# Mutating a minibinder against an Aha1-like domain

Target, the C-terminal domain-containing Activator of Hsp90 ATPase homologue 1/2-like protein from Bacillales: MNFDQRSVFIDADLDTVWKALTIDGSFSTWYAPGSEWTIPRLEAGEKAVFTLMPNEHNQLEEGEHVEMIFTIEEVIPNSRFSYSSDMDGLKFVFDLSPEEDGTRVHINMDGFELSLANLKAFAEGRELPNR

Starting minibinder, 94 residues: MSKKKKRILRILRKLKEDIEEMEEENKGDPEKLKRIERALEVIEELMEDIENNPDVVERLKEYMRELLKLLSKVATSFRKFLEDLLYIQYLVRR

A model of the two together, with the target as the first chain:
């Protein structure tokens, strides 16, 4: 209860939540609807690509797109998925742990409360609360 | 100033306007107002840093983390701030 900004309880099993984090079509849906996240190989040392396109939320100009390259750091099934930005080295770490009948997901930084709420809704089969 | 710097500052001015709008919407919530006021300070510091210091890229990660931390607790449409901050980071490093 003292990590409510960095964690969320999800009423779904570890495998369901793991897939929501690591299958690129799933990740894209809850994290940034309308943006693309591509993971060609889910293995440490491989690259993941986040593609940012112009949309109603951002100030990219029409005809622009930004590709942000990440290196996958850790893939511990049903336990940890982490990656870092090739641009500045910022590391993102998602930890999963069993909690009662579901899964607790924790991220290593603030700023993801709305995205974590989306992850919860997605993994529970509900509509996303934040778009 | 360069075309790139002008563009980054324009994006930051729009972000500042959006955050000021949040300030109006949250006048009744002192804790959210404190976070919003701090976010405005951080944006102004970043704008000044971009304008005056060629090595701002070394501090960009800290600016980004601080803004994300502050805005994540007050924004109803957090995605727009995230995407513009990522875009600024891309532009600065390009």
């Amino acid at each position: 209860m003292n990590f409510d900004q960095r964690s969320v309880f999800i009423d779904a099993d570890l495998d369901t939540v793991w897939k929501a984090l690591t299958i690129d079509g799933s990740f894209s849906t809850w994290y940034a609807p309308g943006s693309e996240w591509t993971i060609p190989r889910l293995e440490a040392g491989e690259k993941a690509v986040f593609t940012l396109m112009p949309n109603e939320h951002n100030q990219l100009e029409e005809g622009e797109h930004v590709e942000m390259i990440f290196t996958i750091e850790e893939v511990i099934p049903n336990s940890r998925f982490s990656y870092s930005s090739d641009m500045d080295g910022l590391k993102f770490v998602f930890d999963l742990s069993p909690e009662e009948d579901g899964t607790r997901v924790h991220i290593n930084m603030d700023g993801f409360e709305l995205s974590l709420a989306n992850l919860k809704a997605f993994a529970e089969g509900r509509e996303l609360p934040n778009r | 100033m360069s075309k790139k710097k002008k563009r980054i500052l324009r994006i930051l001015r729009k972000l500042k306007e959006d955050i000021e709008e949040m300030e109006e919407e949250n006048k009744g919530d002192p804790e959210k107002l404190k976070r919003i006021e701090r976010a405005l300070e951080v944006i102004e510091e970043l704008m000044e840093d971009i304008e005056n210091n060629p090595d701002v890229v070394e501090r960009l990660k800290e600016y980004m983390r601080e803004l994300l931390k502050l805005l994540s607790k007050v924004a109803t449409s957090f995605r727009k701030f995230l995407e513009d901050l990522l875009y600024i980071q891309y532009l600065v490093r390009r």

The binder's fourth helix lay across a largely hydrophobic target surface including Tyr31, Leu52, Val66 and Met68. Helices 1 and 4 met the target's polar Asn55–Glu64 loop, while helix 3 reached target Asp88 and Gly111.

Every complex here was modeled, so the outcomes are predictions rather than measurements. Mutated residues belong to the binder, and the partners they touch belong to the target.

## Step 1: Asp84His

Asp84, on helix 4, rested against Asn58 and hydrogen-bonded to both the backbone and side chain of Gln59. Histidine brought a large predicted loss, with no reliable pose. Its ring probably could not reproduce the small carboxylate's bonding geometry.

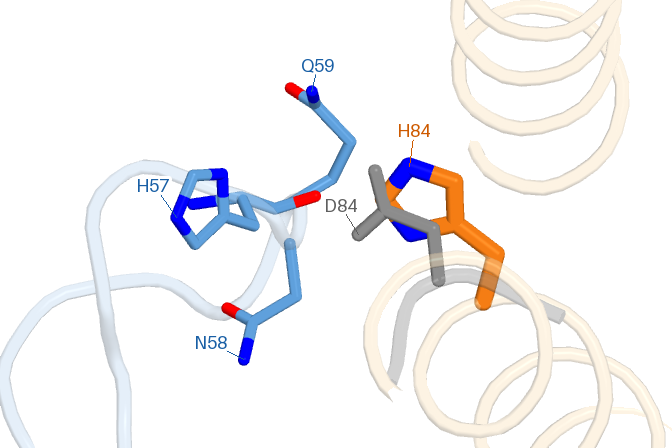
Asp84His beside target His57, Asn58 and Gln59, with the old side chain gray, the new one orange and target residues blue. Dashes in these pictures mark polar contacts in a single prediction; some don't hold up in repeat predictions, and the text doesn't count them.

## Step 2: Thr76Glu, Leu82Ile, Leu86Trp

Loop residue Thr76 grazed Leu114; on helix 4, Leu82 touched Tyr31 and Leu86 touched Met68. Predicted affinity rose, making this the running best.

Trp86 spread across Phe50, Met68, Phe70 and Phe92 and hydrogen-bonded to Asp88, while Ile82 met Leu90 and Phe92. Fuller hydrophobic burial plausibly outweighed Glu76 sitting near the like-charged Glu113.

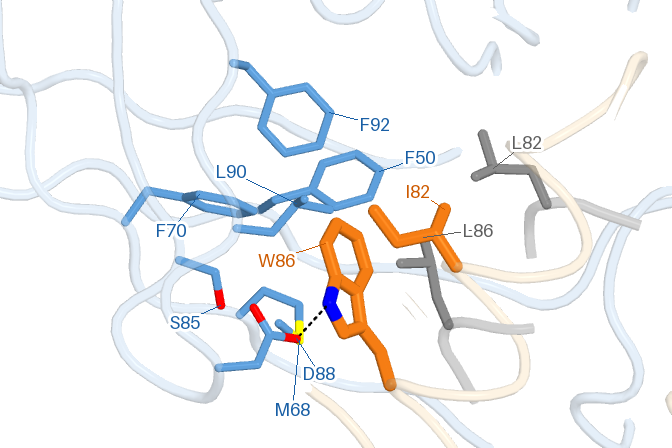
Leu86Trp and Leu82Ile among target Phe50, Met68, Phe70, Asp88 and Phe92.

## Step 3: Lys80Leu, Glu83Ile

On helix 4, Lys80 leaned on His57, and Glu83 touched Leu52 while hydrogen-bonding to Asn55 and Asn58. The pair gave a predicted loss. Leu80 hardly reached His57, and Ile83 contacted Phe50 and Leu52, seemingly a poor trade for the two asparagine bonds.

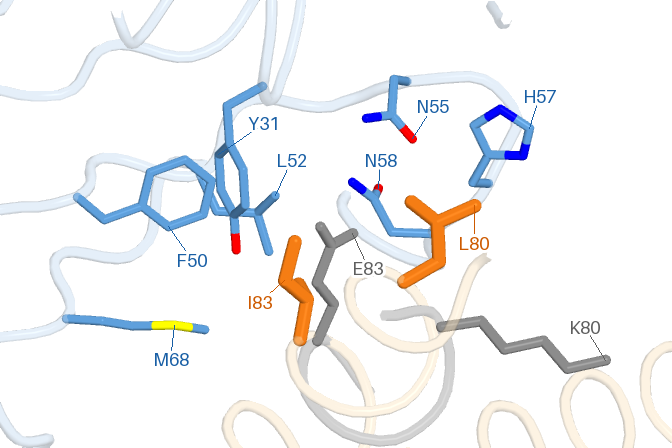
Glu83Ile and Lys80Leu near target Leu52, Asn55, His57 and Asn58.

## Step 4: Arg7Tyr, Phe78Tyr

Arg7, on helix 1, formed salt bridges with Glu61 and Glu64. Phe78, on helix 4, nestled against Met109, Gly111 and Phe112. Predicted affinity fell sharply, and the pose became uncertain. Removing the charge pairs or burying a hydroxyl could each be responsible.

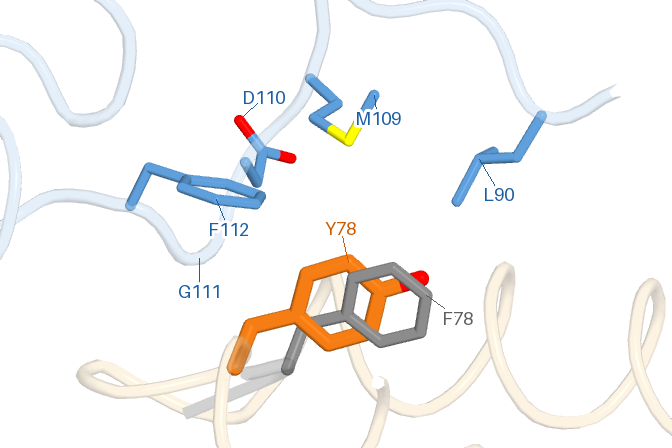
Phe78Tyr beside target Met109, Gly111 and Phe112.

## Step 5: Lys80Gln, Tyr87Trp, Arg93Lys

Lys80 touched His57, and Arg93 brushed Met87. Between them, Tyr87 lay along Gln59, Leu60 and Val66, hydrogen-bonding to Glu64. A large predicted loss followed, without a dependable pose. Tryptophan's bulk and missing hydroxyl are plausible causes, though it was not tested alone.

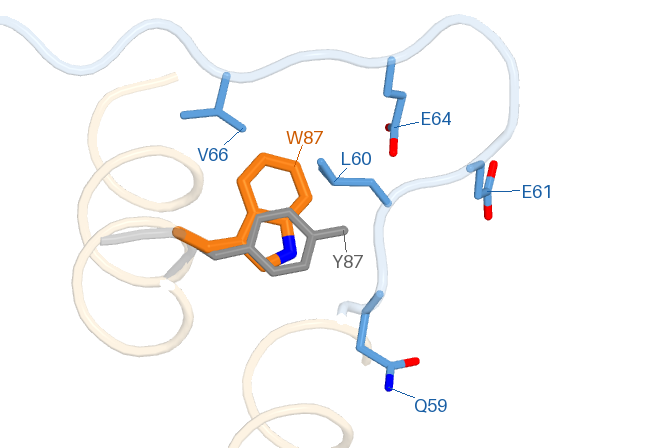
Tyr87Trp against target Gln59, Leu60, Glu64 and Val66.

## Step 6: Ala75Arg, Glu83Ile

Loop residue Ala75 skimmed Asp110 and Gly111, while Glu83 held Asn55 and Asn58. Predicted affinity fell. Arg75 found little to touch, and Ile83 kept only Leu52, again suggesting that the asparagines need a polar partner.

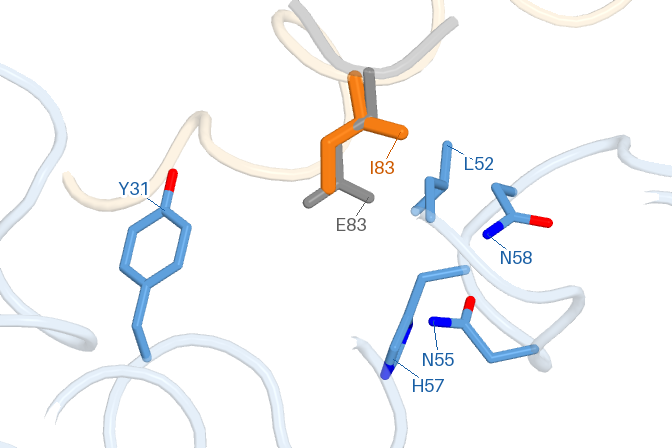
Glu83Ile near target Leu52, Asn55 and Asn58.

## Step 7: Leu15Ser, Arg79Ile, Glu83Trp

Leu15, on helix 1, grazed Gln59. Arg79 bonded to the Tyr31 backbone and touched Ala32 and His57, near Glu83's asparagine partners. The predicted loss was large and left no trustworthy pose. Replacing two hydrogen-bonding side chains with hydrophobic ones probably hurt.

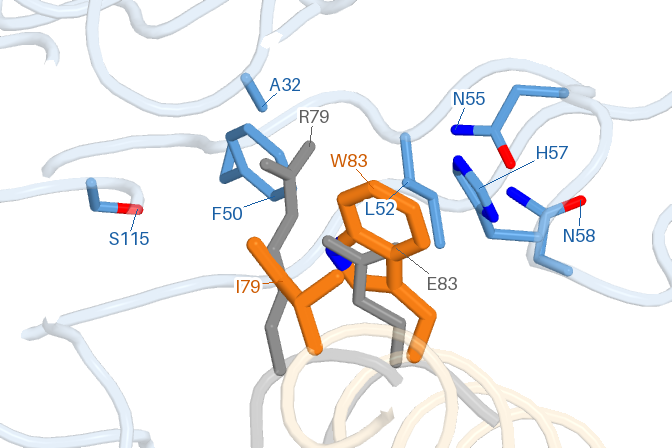
Glu83Trp and Arg79Ile near target Ala32, Asn55, His57 and Asn58.

## Step 8: Lys73Pro

Lys73, in the loop after helix 3, sat near the positively charged Arg6. This single mutation produced a predicted gain and was carried forward. Pro73 settled against Asp110. It likely relieved the repulsion and may also have stiffened the turn.

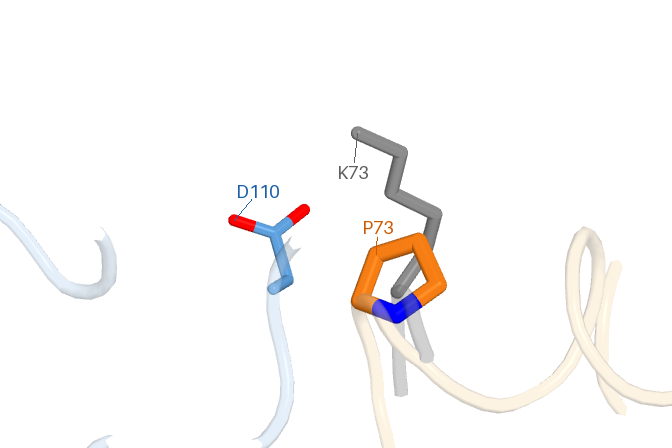
Lys73Pro beside target Asp110, with the old binder laid onto the new pose.

## Step 9: Ser72Lys, Arg79Ala, Tyr90Ile

Ser72, ending helix 3, touched Asp110; Arg79 bonded to the Tyr31 backbone; and Tyr90, on helix 4, covered Val66. Predicted affinity fell steeply, with no convincing pose. Losing the arginine's bond or crowding position 72 might explain it.

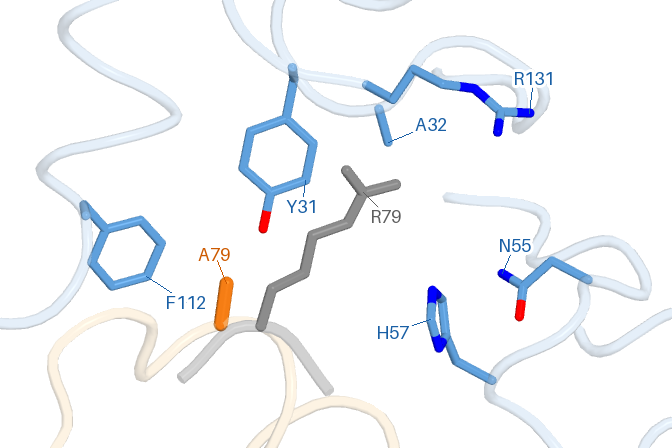
Arg79Ala near target Tyr31, Ala32 and His57.

## Step 10: Phe78Leu, Trp86Leu

Phe78 contacted Gly111 and Phe112, while Trp86 touched Met68, Phe70 and Phe92 and bonded to Asp88. The result was a large predicted loss. Leu78 kept its neighbors, but Leu86 retained only Met68, pointing to the vacated aromatic pocket as the likelier cause.

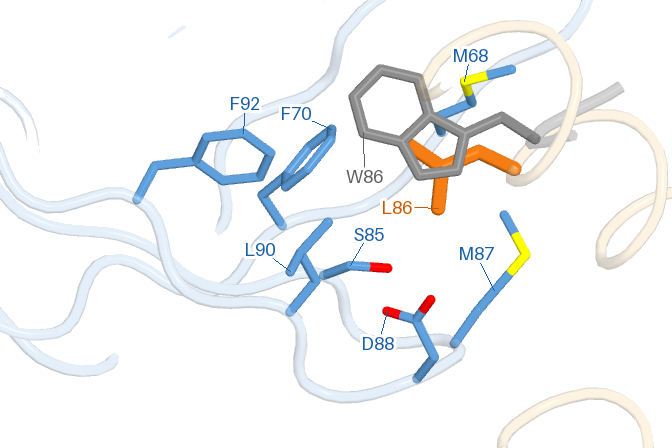
Trp86Leu among target Met68, Phe70, Asp88 and Phe92.

## Step 11: Arg65His, Ser77Asn, Tyr90Lys

Arg65, on helix 3, scarcely reached Asp88, loop residue Ser77 had no steady partner, and Tyr90 rested on Val66. With a predicted gain, this design became the running best.

Each new side chain made a hydrogen bond: His65 to the Asp88 backbone, Asn77 to His57, and Lys90 to the backbone of the target's own His65. Lys90 also kept Val66. Any of these may have helped.

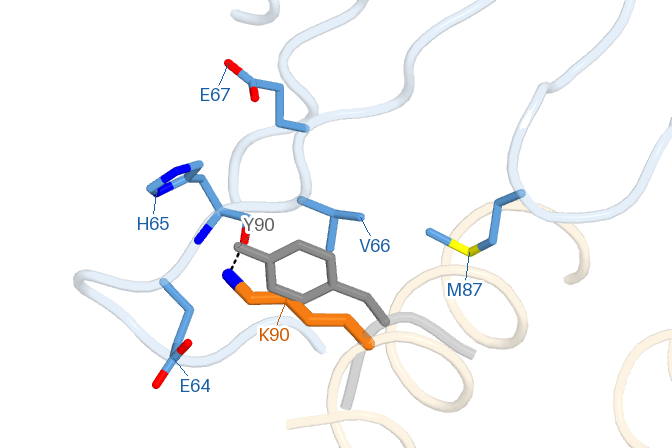
Tyr90Lys beside target His65 and Val66.

## Step 12: Lys14Trp, Ile82Met, Tyr87Arg

Lys14, on helix 1, touched Gln59, Ile82 touched Phe112, and Tyr87 lined the stretch from Gln59 to Val66. Predicted affinity fell a long way.

Trp14 kept Gln59, Met82 added Phe92, and Arg87 made a salt bridge with Glu64 but left Val66. Binder Ile11 and His65 also lost hydrogen bonds, so the new charge pair may have come with a poorer overall fit.

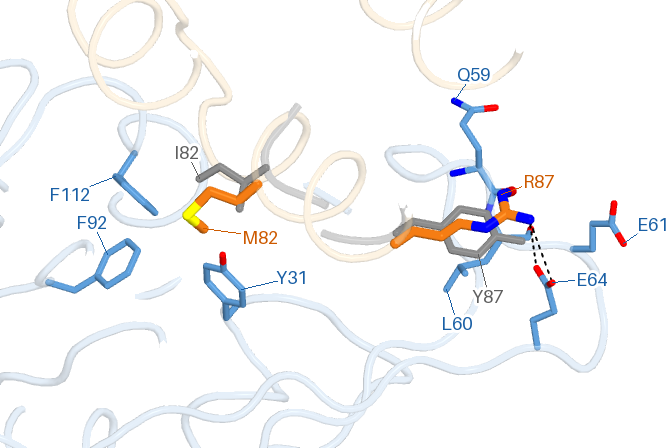
Tyr87Arg and Ile82Met with target Gln59, Glu64, Val66, Phe92 and Phe112.

## Step 13: Ile50Val, His65Arg, Lys90Tyr

Ile50, on helix 2, had no steady target contact, whereas His65 and Lys90 each bonded to target backbone. These mutations gave a predicted loss. Val50 stayed out of the interface, and Arg65 and Tyr90 made neither bond, suggesting that one or both reversions mattered.

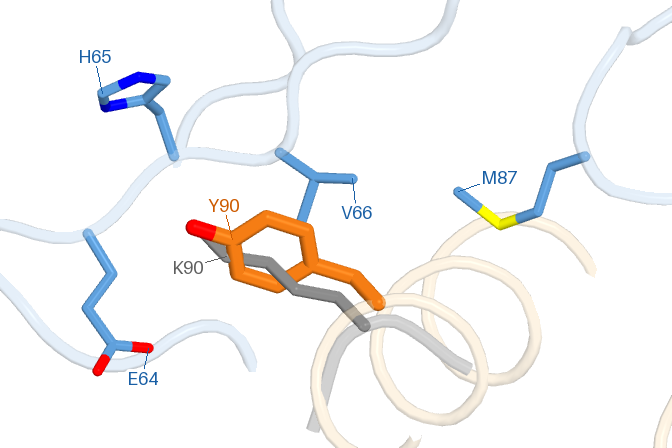
Lys90Tyr beside target His65 and Val66.

## Step 14: Lys80Ser, Glu83Ala

Lys80 now both touched His57 and bonded to its backbone, while Glu83 still held Asn55 and Asn58. Shortening both caused a large predicted loss and an unreliable pose. Presumably neither small side chain could reach the target loop.

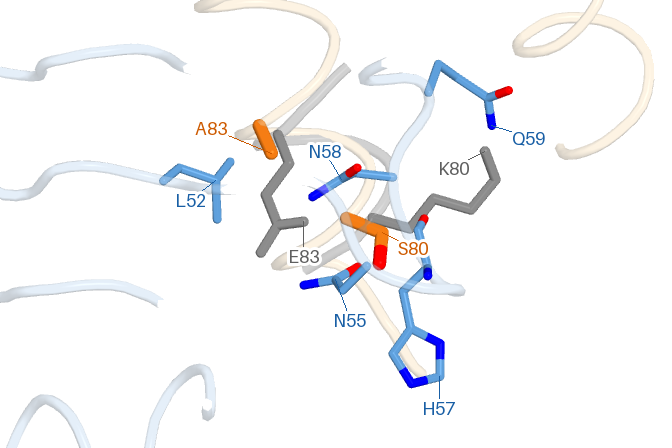
Glu83Ala and Lys80Ser near target Asn55, His57 and Asn58.

## Step 15: His65Asp, Glu83Trp

His65 bonded to the Asp88 backbone, and Glu83 to the two asparagines. Predicted affinity fell heavily. Asp65 found no steady partner, perhaps repelled by Asp88. Trp83 bonded to Tyr31 and touched Ala32, Phe50 and Leu52, but gave up both asparagines, which the extra packing apparently could not offset.

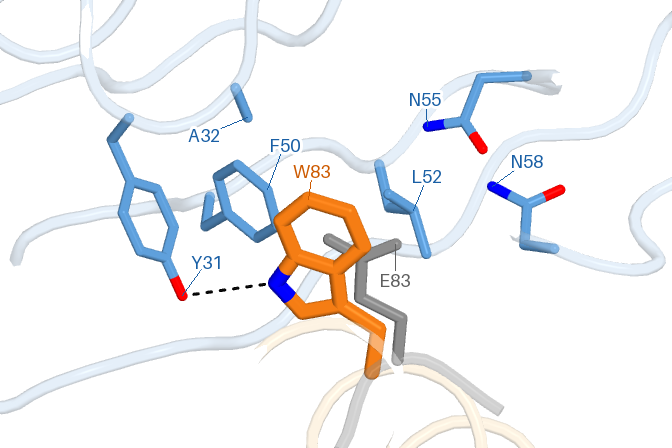
Glu83Trp among target Tyr31, Phe50, Leu52, Asn55 and Asn58.

## Step 16: Ser72Gly, Phe78Leu

Ser72 touched Asp110 and shared a backbone hydrogen bond with Gly111, while Phe78 lay against Gly111 and Phe112. Predicted affinity rose, and both mutations were kept.

Gly72 preserved its backbone bond, and Leu78 added another to Gly111. Smaller residues may let the chains approach more closely. Leucine's success here also strengthens the case against Trp86Leu in step 10.

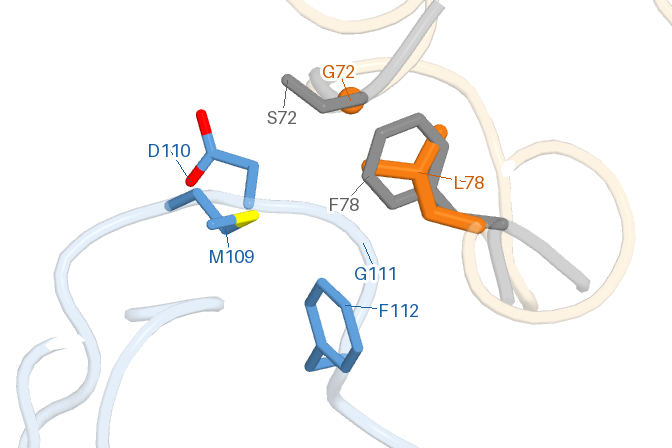
Phe78Leu and Ser72Gly against target Asp110, Gly111 and Phe112.

## Step 17: Gly72Asn

Gly72 met the target through its backbone bond to Gly111. Asparagine led to a predicted loss. It touched Met109 and bonded to the Asp110 backbone, but the Gly111 bond vanished and binder Pro73 left Asp110. This corner seems to have little spare room.

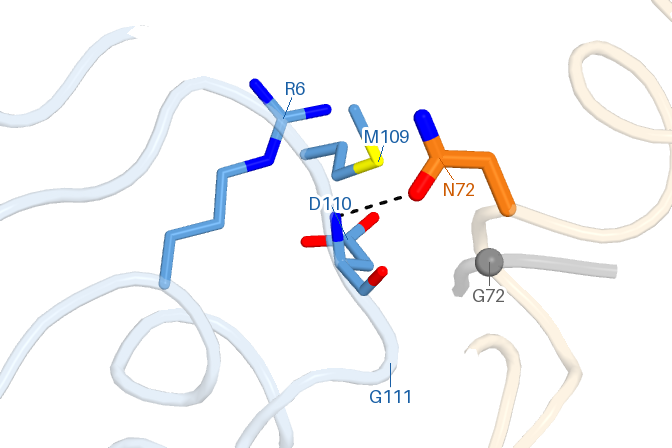
Gly72Asn beside target Met109, Asp110 and Gly111.

## Step 18: Pro73Tyr, Lys90Arg, Arg93Ile

Pro73 touched Asp110 and made a backbone bond to Gln5; Lys90 rested on Val66, and Arg93 on Met87. Predicted affinity was essentially unchanged, so the running best stood.

Tyr73 only brushed proline's partners, but Arg90 kept Val66 and bonded to target His65's backbone, and Ile93 kept Met87. New backbone bonds from binder Glu76 to Glu113 and Leu114 may have helped balance the changes.

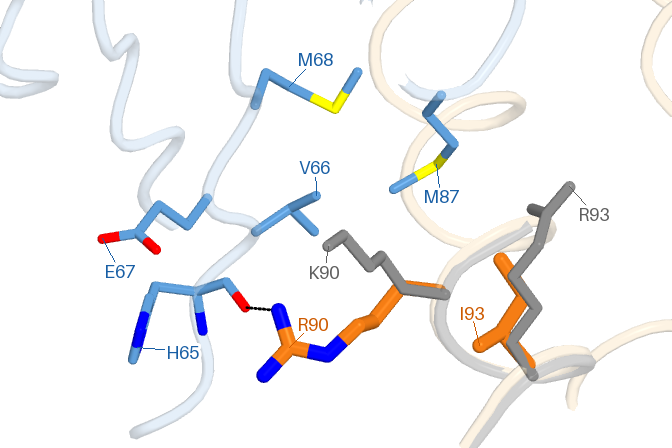
Lys90Arg and Arg93Ile near target His65, Val66 and Met87.

## Step 19: His65Arg, Pro73Gln, Trp86Phe

His65 bonded to the Asp88 backbone, Pro73 touched Asp110, and Trp86 filled its aromatic pocket. The outcome was a predicted loss.

Arg65 bonded to the Asp88 and Gly89 backbones, while Gln73 made only glancing contact. Phe86 touched Met68, Ser85 and Met87 but lost all three phenylalanines and the Asp88 bond, probably the main cost.

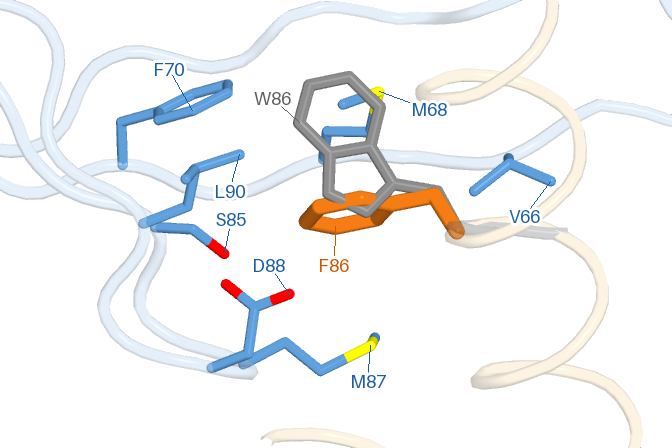
Trp86Phe among target Met68, Phe70, Ser85, Met87 and Asp88.

## The final design

The best design came from step 16 and combined the mutations of steps 2, 8, 11 and 16. It showed a large predicted gain over the start, with a confidently modeled interface.

Final sequence: MSKKKKRILRILRKLKEDIEEMEEENKGDPEKLKRIERALEVIEELMEDIENNPDVVERLKEYMHELLKLLGPVAENLRKFIEDLWYIQKLVRR

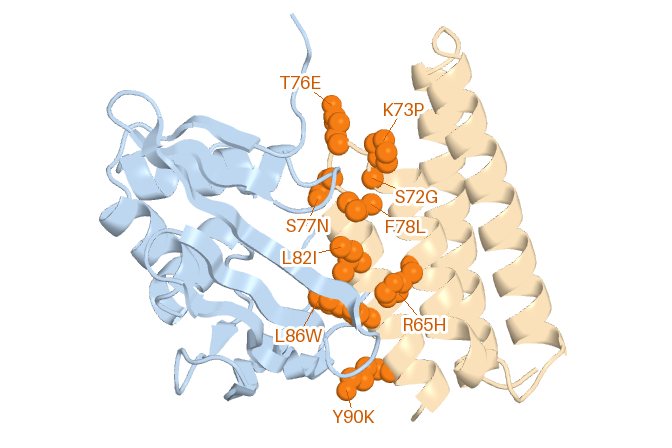
The final complex, with the target pale blue, the binder pale orange and side chains that differ from the start as orange spheres.

## What this target wants

The predictions favor a hydrophobic center on helix 4: tryptophan at 86 against target Phe50, Met68, Phe70 and Phe92, supported by Ile82 and Leu78 near target Phe112. Designs that shrank position 86 fared worse.

Along the target's polar loop, they favor binder Glu83 for Asn55 and Asn58, Asp84 for Gln59, and Tyr87 for Glu64 and Val66. Binder Arg7, Arg79 and Lys80 also seem worth keeping, although none was mutated alone. At the edges, binder His65 and a long basic residue at 90 can reach target backbone, while Gly72 and Pro73 suit the turn beside target Asp110 and Gly111.

The models argue against bulk at binder position 72, lysine at 73 near target Arg6, and trading the hydrogen bonds of Glu83 or Asp84 for hydrophobic or bulkier side chains.